Interviewer: The target is a DUF1832 domain-containing protein from Bacillales: MSNRRMNLSEEGKKILDLIVEILEVERPMAVKVALAKGISVSNGPVLETFSNSKNKWTIPDNIIKDKEYLLFKHLILNEVQKPLDEEHLHQHMLLFIEKGLHTLKHEYEGKTSLEDFRLSIL

The starting binder is an antibody Fv: VH: QVQLQQSGAELSKPGASVKMSCKASGYTFTYDAMHWIKQRPGQGLEWIGYINPYNGNTEYNQNFKDKATLTADKSSSTAYMELSSLTSEDSAVYYCARADYALGYWGQGTTLTVSS VL: DIQLTQSPSSLAVSAGDNVTMSCKSSQSLYNDNKDINALAWYQQKPGQSPKLLIYWATLQYSGVPDRFTGSGSGTDFTLTISRVQVEDLAIYYCHQLLSGFTFGGGTKLEIK

How does it sit?

Designer: Every structure and outcome here is computed, and none rests on a binding measurement. HC and LC mark the binder's heavy and light chains, and numbering is sequential along each chain.

The light chain lies against a target helix, with LC Trp56 on target Gln91, His92 and Leu95, and LC Lys34 forming a salt bridge with target Glu98. CDR-H3 meets the target loop around Pro45, while HC Asp32 pairs with target Lys99.

Interviewer: What does LC Tyr55Phe do?

Designer: Predicted binding is reduced. This framework tyrosine rests against target His92 and hydrogen-bonds to it, and the mutant cannot be placed reliably. Phenylalanine lacks only the hydroxyl, which suggests that group matters.

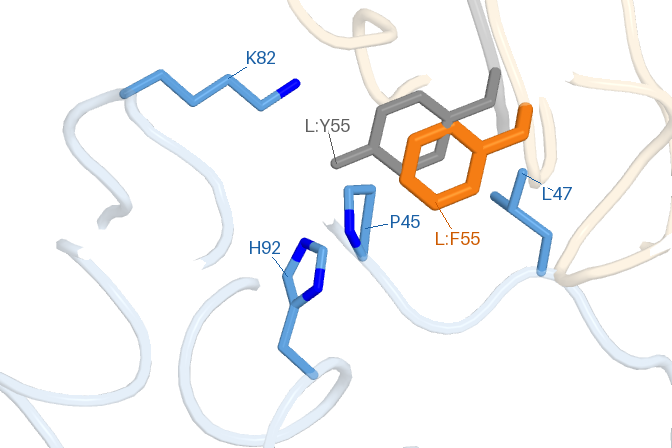
LC Tyr55Phe is shown with the old side chain gray, the new one orange, and target Pro45, Leu47, Lys82 and His92 blue. Dashes in these pictures mark polar contacts in a single prediction; the text goes by what most predictions agree on, which may be fewer bonds.

Interviewer: And LC Asn31Gln?

Designer: It is predicted to be deleterious. The CDR-L1 asparagine only grazes target Asn52, yet lengthening it by a methylene leaves the pose uncertain. That faint contact doesn't explain the loss.

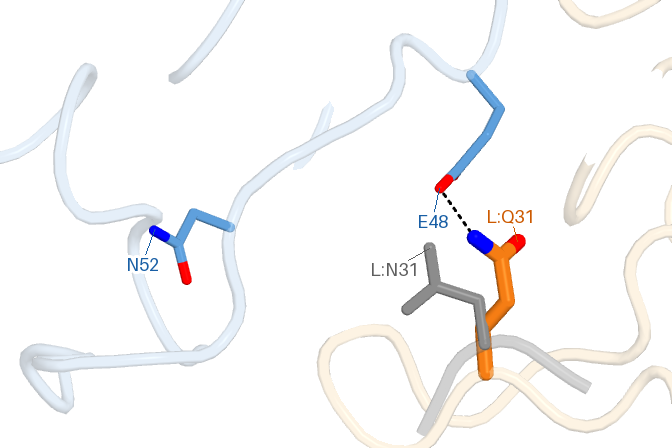
LC Asn31Gln is shown with target Glu48 and Asn52.

Interviewer: What about HC Leu103Met + LC Tyr55Ile?

Designer: Predicted affinity falls, and no dependable pose emerges. HC Leu103 hardly reaches target Leu47, whereas isoleucine at LC 55 removes the ring and hydroxyl that engage target His92. The latter seems the likelier cause, but the substitutions aren't separated.

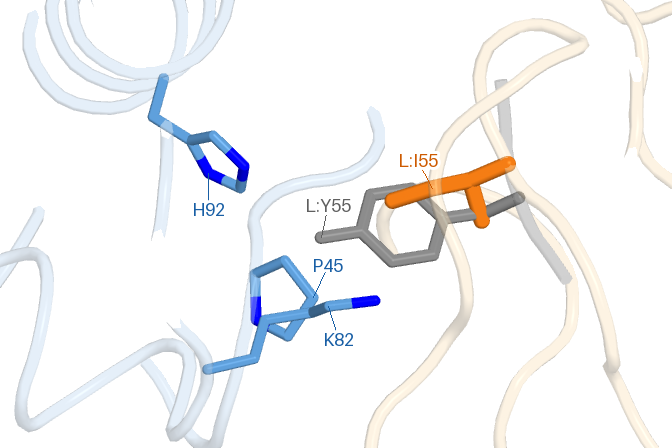
LC Tyr55Ile is shown with target Pro45, Lys82 and His92.

Interviewer: How does HC Tyr101Val fare?

Designer: Predicted binding is improved, making this the best design so far. The CDR-H3 tyrosine lies on target Gly44 and Pro45, and valine keeps only the proline. Elsewhere, HC Val2 reaches target Asn43, and LC Asn33 trades a backbone hydrogen bond to target Asn52 for contact with Lys56. The benefit may come from this resettling.

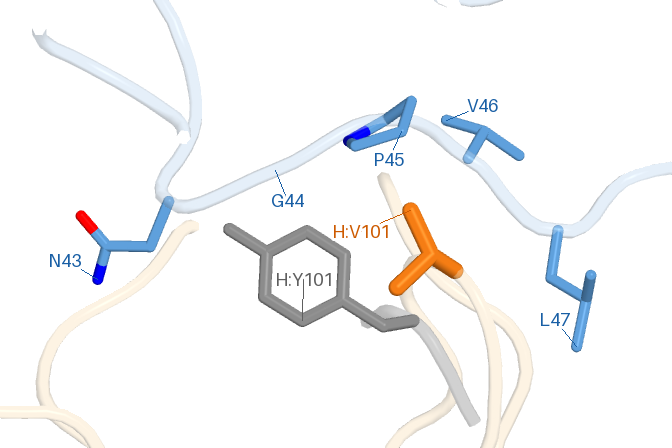
HC Tyr101Val is shown with the target loop from Asn43 to Leu47.

Interviewer: What happens with LC Ala38Phe?

Designer: It is predicted to be neutral and isn't kept. Alanine in CDR-L1 brushes target Phe50, and the larger ring finds no steady partner, although LC Lys34 gains contact with target Leu94.

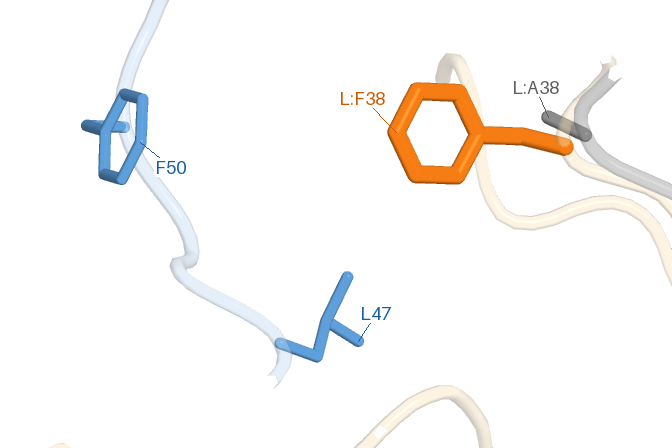
LC Ala38Phe is shown with target Leu47 and Phe50.

Interviewer: And LC Asp32Thr?

Designer: The mutant is predicted to bind more weakly. The CDR-L1 aspartate makes a salt bridge with target Lys56 and a backbone hydrogen bond to Asn52. With threonine the pose is unreliable, perhaps because the charge is gone or the branched side chain disturbs the loop.

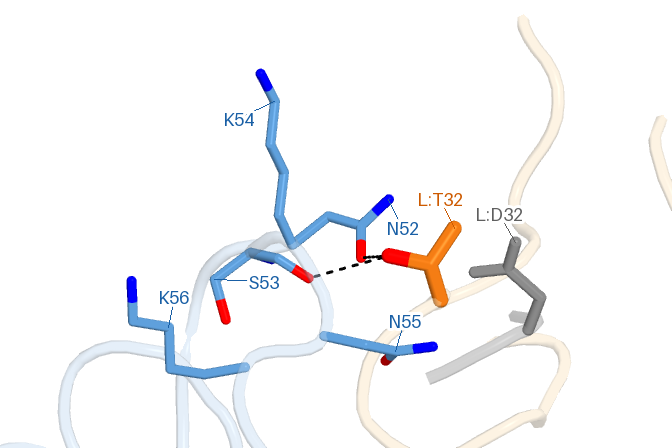
LC Asp32Thr is shown with target Asn52 through Lys56.

Interviewer: What about LC Lys34Tyr?

Designer: Predicted affinity rises sharply, and this becomes the best design so far. Lysine in CDR-L1 touches target Leu95 and pairs with Glu98. Tyrosine spreads across target Phe50, Leu94, Leu95 and Glu98, and hydrogen-bonds to that glutamate. Covering a hydrophobic patch while keeping a polar partner apparently outweighs the salt bridge. HC Arg98 also loses its close approach to the like-charged target Lys99.

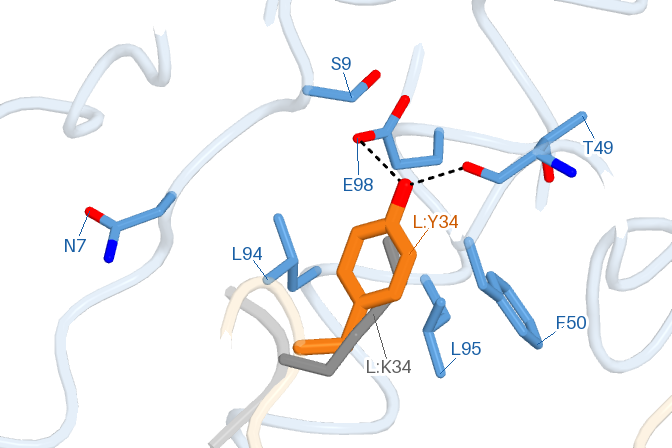
LC Lys34Tyr is shown with target Phe50, Leu94, Leu95 and Glu98.

Interviewer: How does HC Ala99Gly + LC Asn33Ile compare?

Designer: It is predicted to be very harmful. In CDR-H3, alanine has no steady contact and glycine merely skims target Leu47. Isoleucine touches target Ser9 and Lys56 but loses the hydrogen bonds to Asn7 and Asn52. The pose shifts, and LC Asp32 loses its salt bridge. This mutant alone can't apportion the blame.

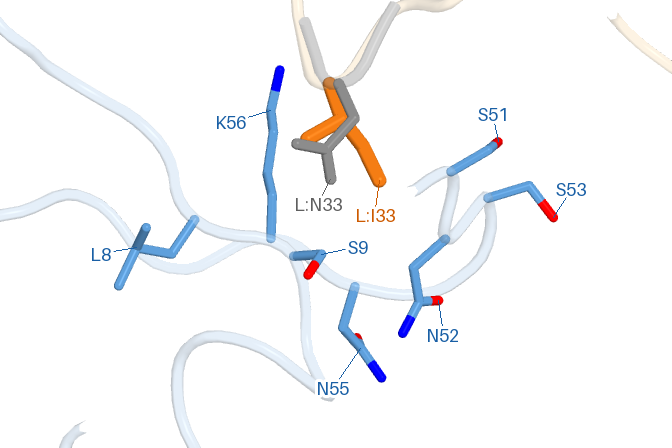
LC Asn33Ile is shown with target Ser9, Asn52 and Lys56.

Interviewer: And HC Ala99Gly alone?

Designer: Predicted binding is reduced, though less than with the pair. Neither residue holds the target steadily, yet the pose moves. HC Asp32 approaches the like-charged target Glu48, and CDR-L1 loses hydrogen bonds to target Phe50 and Asn52. Glycine's flexibility may unsettle CDR-H3.

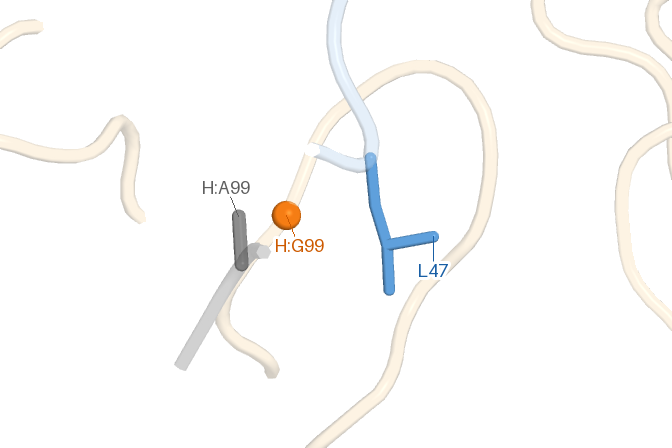
HC Ala99Gly is shown with target Leu47.

Interviewer: What does LC Tyr34Leu + LC Leu59Phe do?

Designer: Predicted affinity falls steeply. Leucine at LC 34 still covers target Phe50, Leu94 and Leu95, but loses both packing and hydrogen bonding with Glu98. Phenylalanine in CDR-L2 keeps target His88 and adds Leu84 and His92. Either the lost glutamate contact or the added bulk could be responsible.

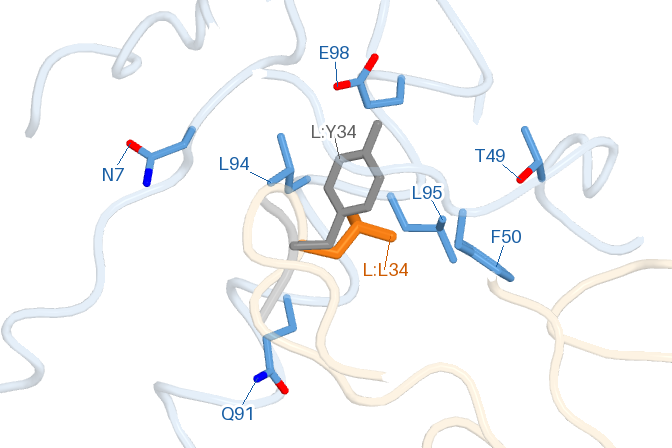
LC Tyr34Leu is shown with target Phe50, Leu94, Leu95 and Glu98.

Interviewer: What about LC Ala38Phe with LC Tyr34 in place?

Designer: Predicted binding is essentially unchanged, so alanine stays. The ring reaches target Phe50, which alanine doesn't, but LC Ile36 moves from that residue to target Leu95. One hydrophobic contact may simply replace another.

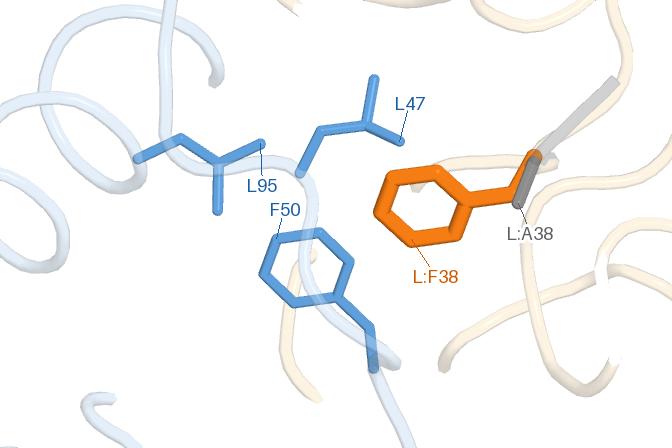
LC Ala38Phe is shown with target Leu47, Phe50 and Leu95.

Interviewer: And HC Ala99Gly + HC Val101Tyr?

Designer: The pair is predicted to be deleterious. Valine by now has no steady contact, while tyrosine touches target Leu47, Glu48 and Leu95 and bonds backbone to backbone with Leu47. HC 99 still has no steady partner, and LC Ile36 loses target Gln91. The glycine, unfavorable alone, may outweigh the new contacts.

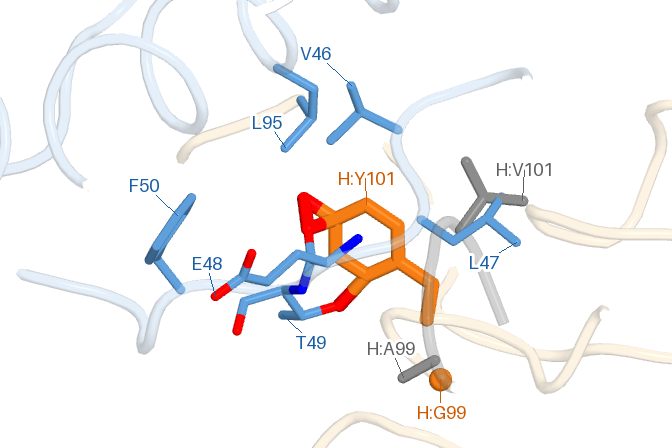
HC Ala99Gly + HC Val101Tyr is shown with target Leu47, Glu48 and Leu95, with the old binder laid onto the new pose.

Interviewer: And HC Val101Tyr + LC Ala38Phe?

Designer: The pair is predicted to be beneficial and gives the best design so far. Neither old side chain has a steady contact. Tyrosine now lies against target Gly44, Pro45, Val80 and His92, with a main-chain hydrogen bond to Gly44, while phenylalanine touches target Phe50 and Leu95. HC Arg98 and Asp100 also gain contacts with the target loop. Each ring spans loop and helix, and they may cooperate, but tyrosine isn't tested alone in this background.

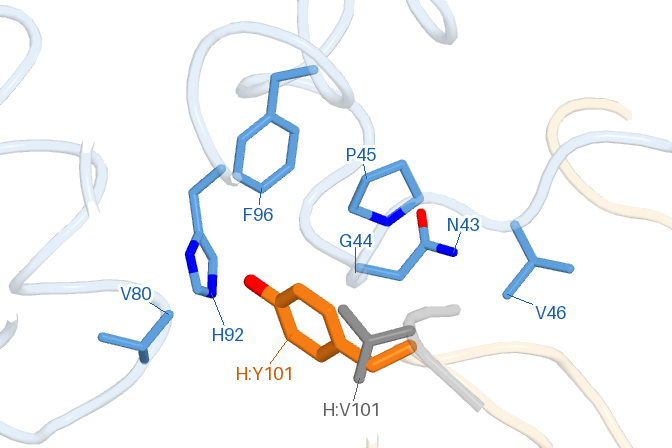
HC Val101Tyr is shown with target Gly44, Pro45, Val80 and His92.

Interviewer: How does HC Asp100Arg + LC Leu97Tyr fare?

Designer: It is predicted to bind more weakly. Aspartate touches target Asn43 and hydrogen-bonds to the Gly44 backbone. Arginine instead engages target Val41, Ser42 and Leu47, bringing positive charge near Lys99. In CDR-L3, tyrosine trades leucine's packing against target Val46 for a backbone hydrogen bond to Thr49. CDR-H2 also loses target Glu48. Repulsion and lost packing could both contribute.

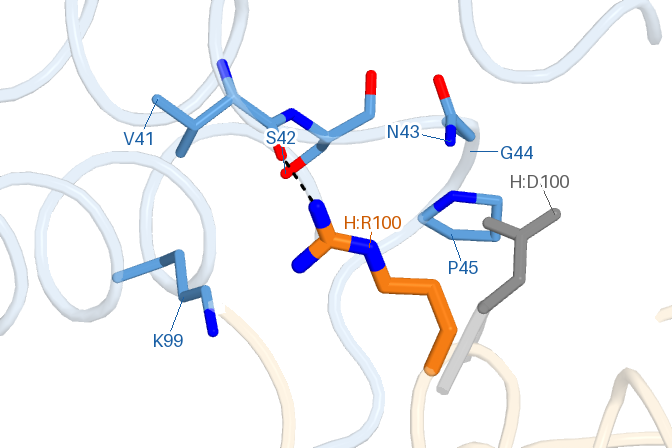
HC Asp100Arg is shown with target Val41, Ser42, Asn43, Gly44 and Lys99.

Interviewer: What about LC Asn33Ile + LC Asp35Gly?

Designer: It is predicted to be harmless but isn't carried forward. Isoleucine keeps target Asn7 and Lys56 and adds Leu8 and Ser9. Glycine preserves the backbone hydrogen bond to target Gln91 and removes a negative charge near Glu87. Those gains may offset LC Asp32 losing its bonds to target Asn52 and Lys56.

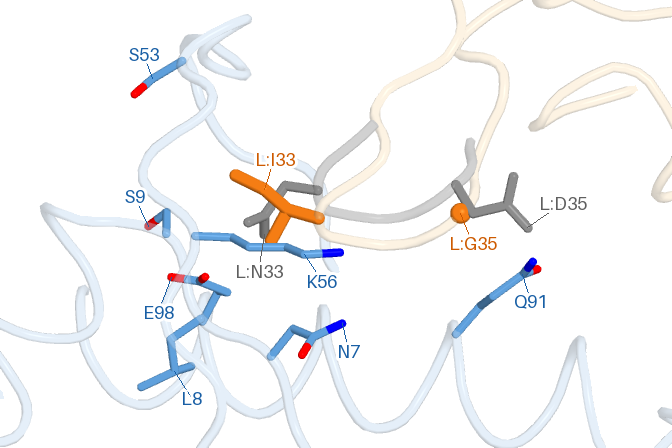
LC Asn33Ile + LC Asp35Gly is shown with target Asn7, Leu8, Ser9, Lys56 and Gln91.

Interviewer: And HC Ala102Gly?

Designer: Predicted binding is about unchanged, and alanine stays. Both residues only graze target Val46, so this CDR-H3 methyl group seems to contribute little.

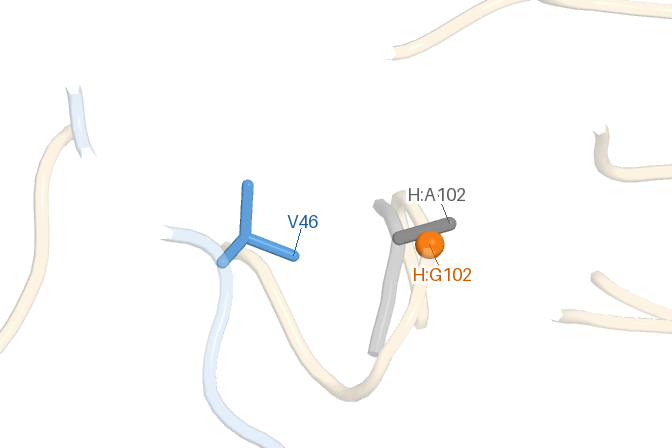
HC Ala102Gly is shown with target Val46.

Interviewer: What does HC Ala99Gly do in this background?

Designer: Predicted affinity falls. Alanine now rests on target Val46, and glycine loses that contact. HC Tyr50 and Asn52 also let go of target Glu48, and HC Arg98 stops packing against target Asn43. Again, this fits a role for alanine in holding the loop's shape.

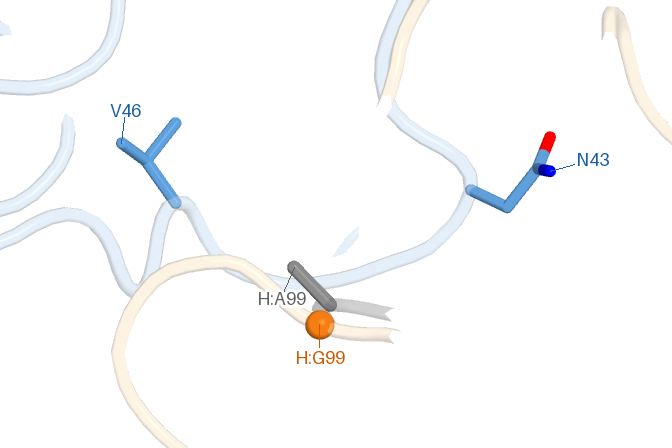
HC Ala99Gly is shown with target Asn43 and Val46.

Interviewer: Which design is best overall?

Designer: The one produced by HC Val101Tyr + LC Ala38Phe: VH: QVQLQQSGAELSKPGASVKMSCKASGYTFTYDAMHWIKQRPGQGLEWIGYINPYNGNTEYNQNFKDKATLTADKSSSTAYMELSSLTSEDSAVYYCARADYALGYWGQGTTLTVSS VL: DIQLTQSPSSLAVSAGDNVTMSCKSSQSLYNDNYDINFLAWYQQKPGQSPKLLIYWATLQYSGVPDRFTGSGSGTDFTLTISRVQVEDLAIYYCHQLLSGFTFGGGTKLEIK

It is predicted to bind much more tightly than the start, with a confidently modelled interface. Because HC 101 returns to tyrosine, the net change is just LC Lys34Tyr + LC Ala38Phe.

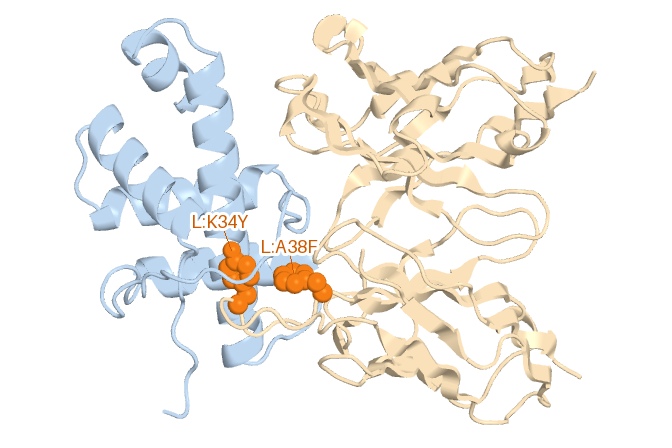
The final complex is shown with the target pale blue, the binder pale orange, and LC Lys34Tyr and LC Ala38Phe as orange spheres.

Interviewer: What does this target want from a binder?

Designer: The predictions favor aromatic cover over target Phe50, Leu94 and Leu95. The clearest case is LC Tyr34, which also hydrogen-bonds to target Glu98. LC Tyr55 appears to need its hydroxyl at target His92, where LC Trp56 also packs. LC Phe38 and HC Tyr101 are favored together, though context matters: the phenylalanine alone is neutral, and valine beats the tyrosine in the starting design.

Around those rings, the predictions favor keeping the short polar LC Asn31 and Asp32, and the small HC Ala99. They argue against glycine at HC 99 in every setting tried. More tentatively, since these come in pairs, they disfavor leucine at LC 34 with phenylalanine at LC 59, and a positive charge at HC 100, near target Lys99, with tyrosine at LC 97.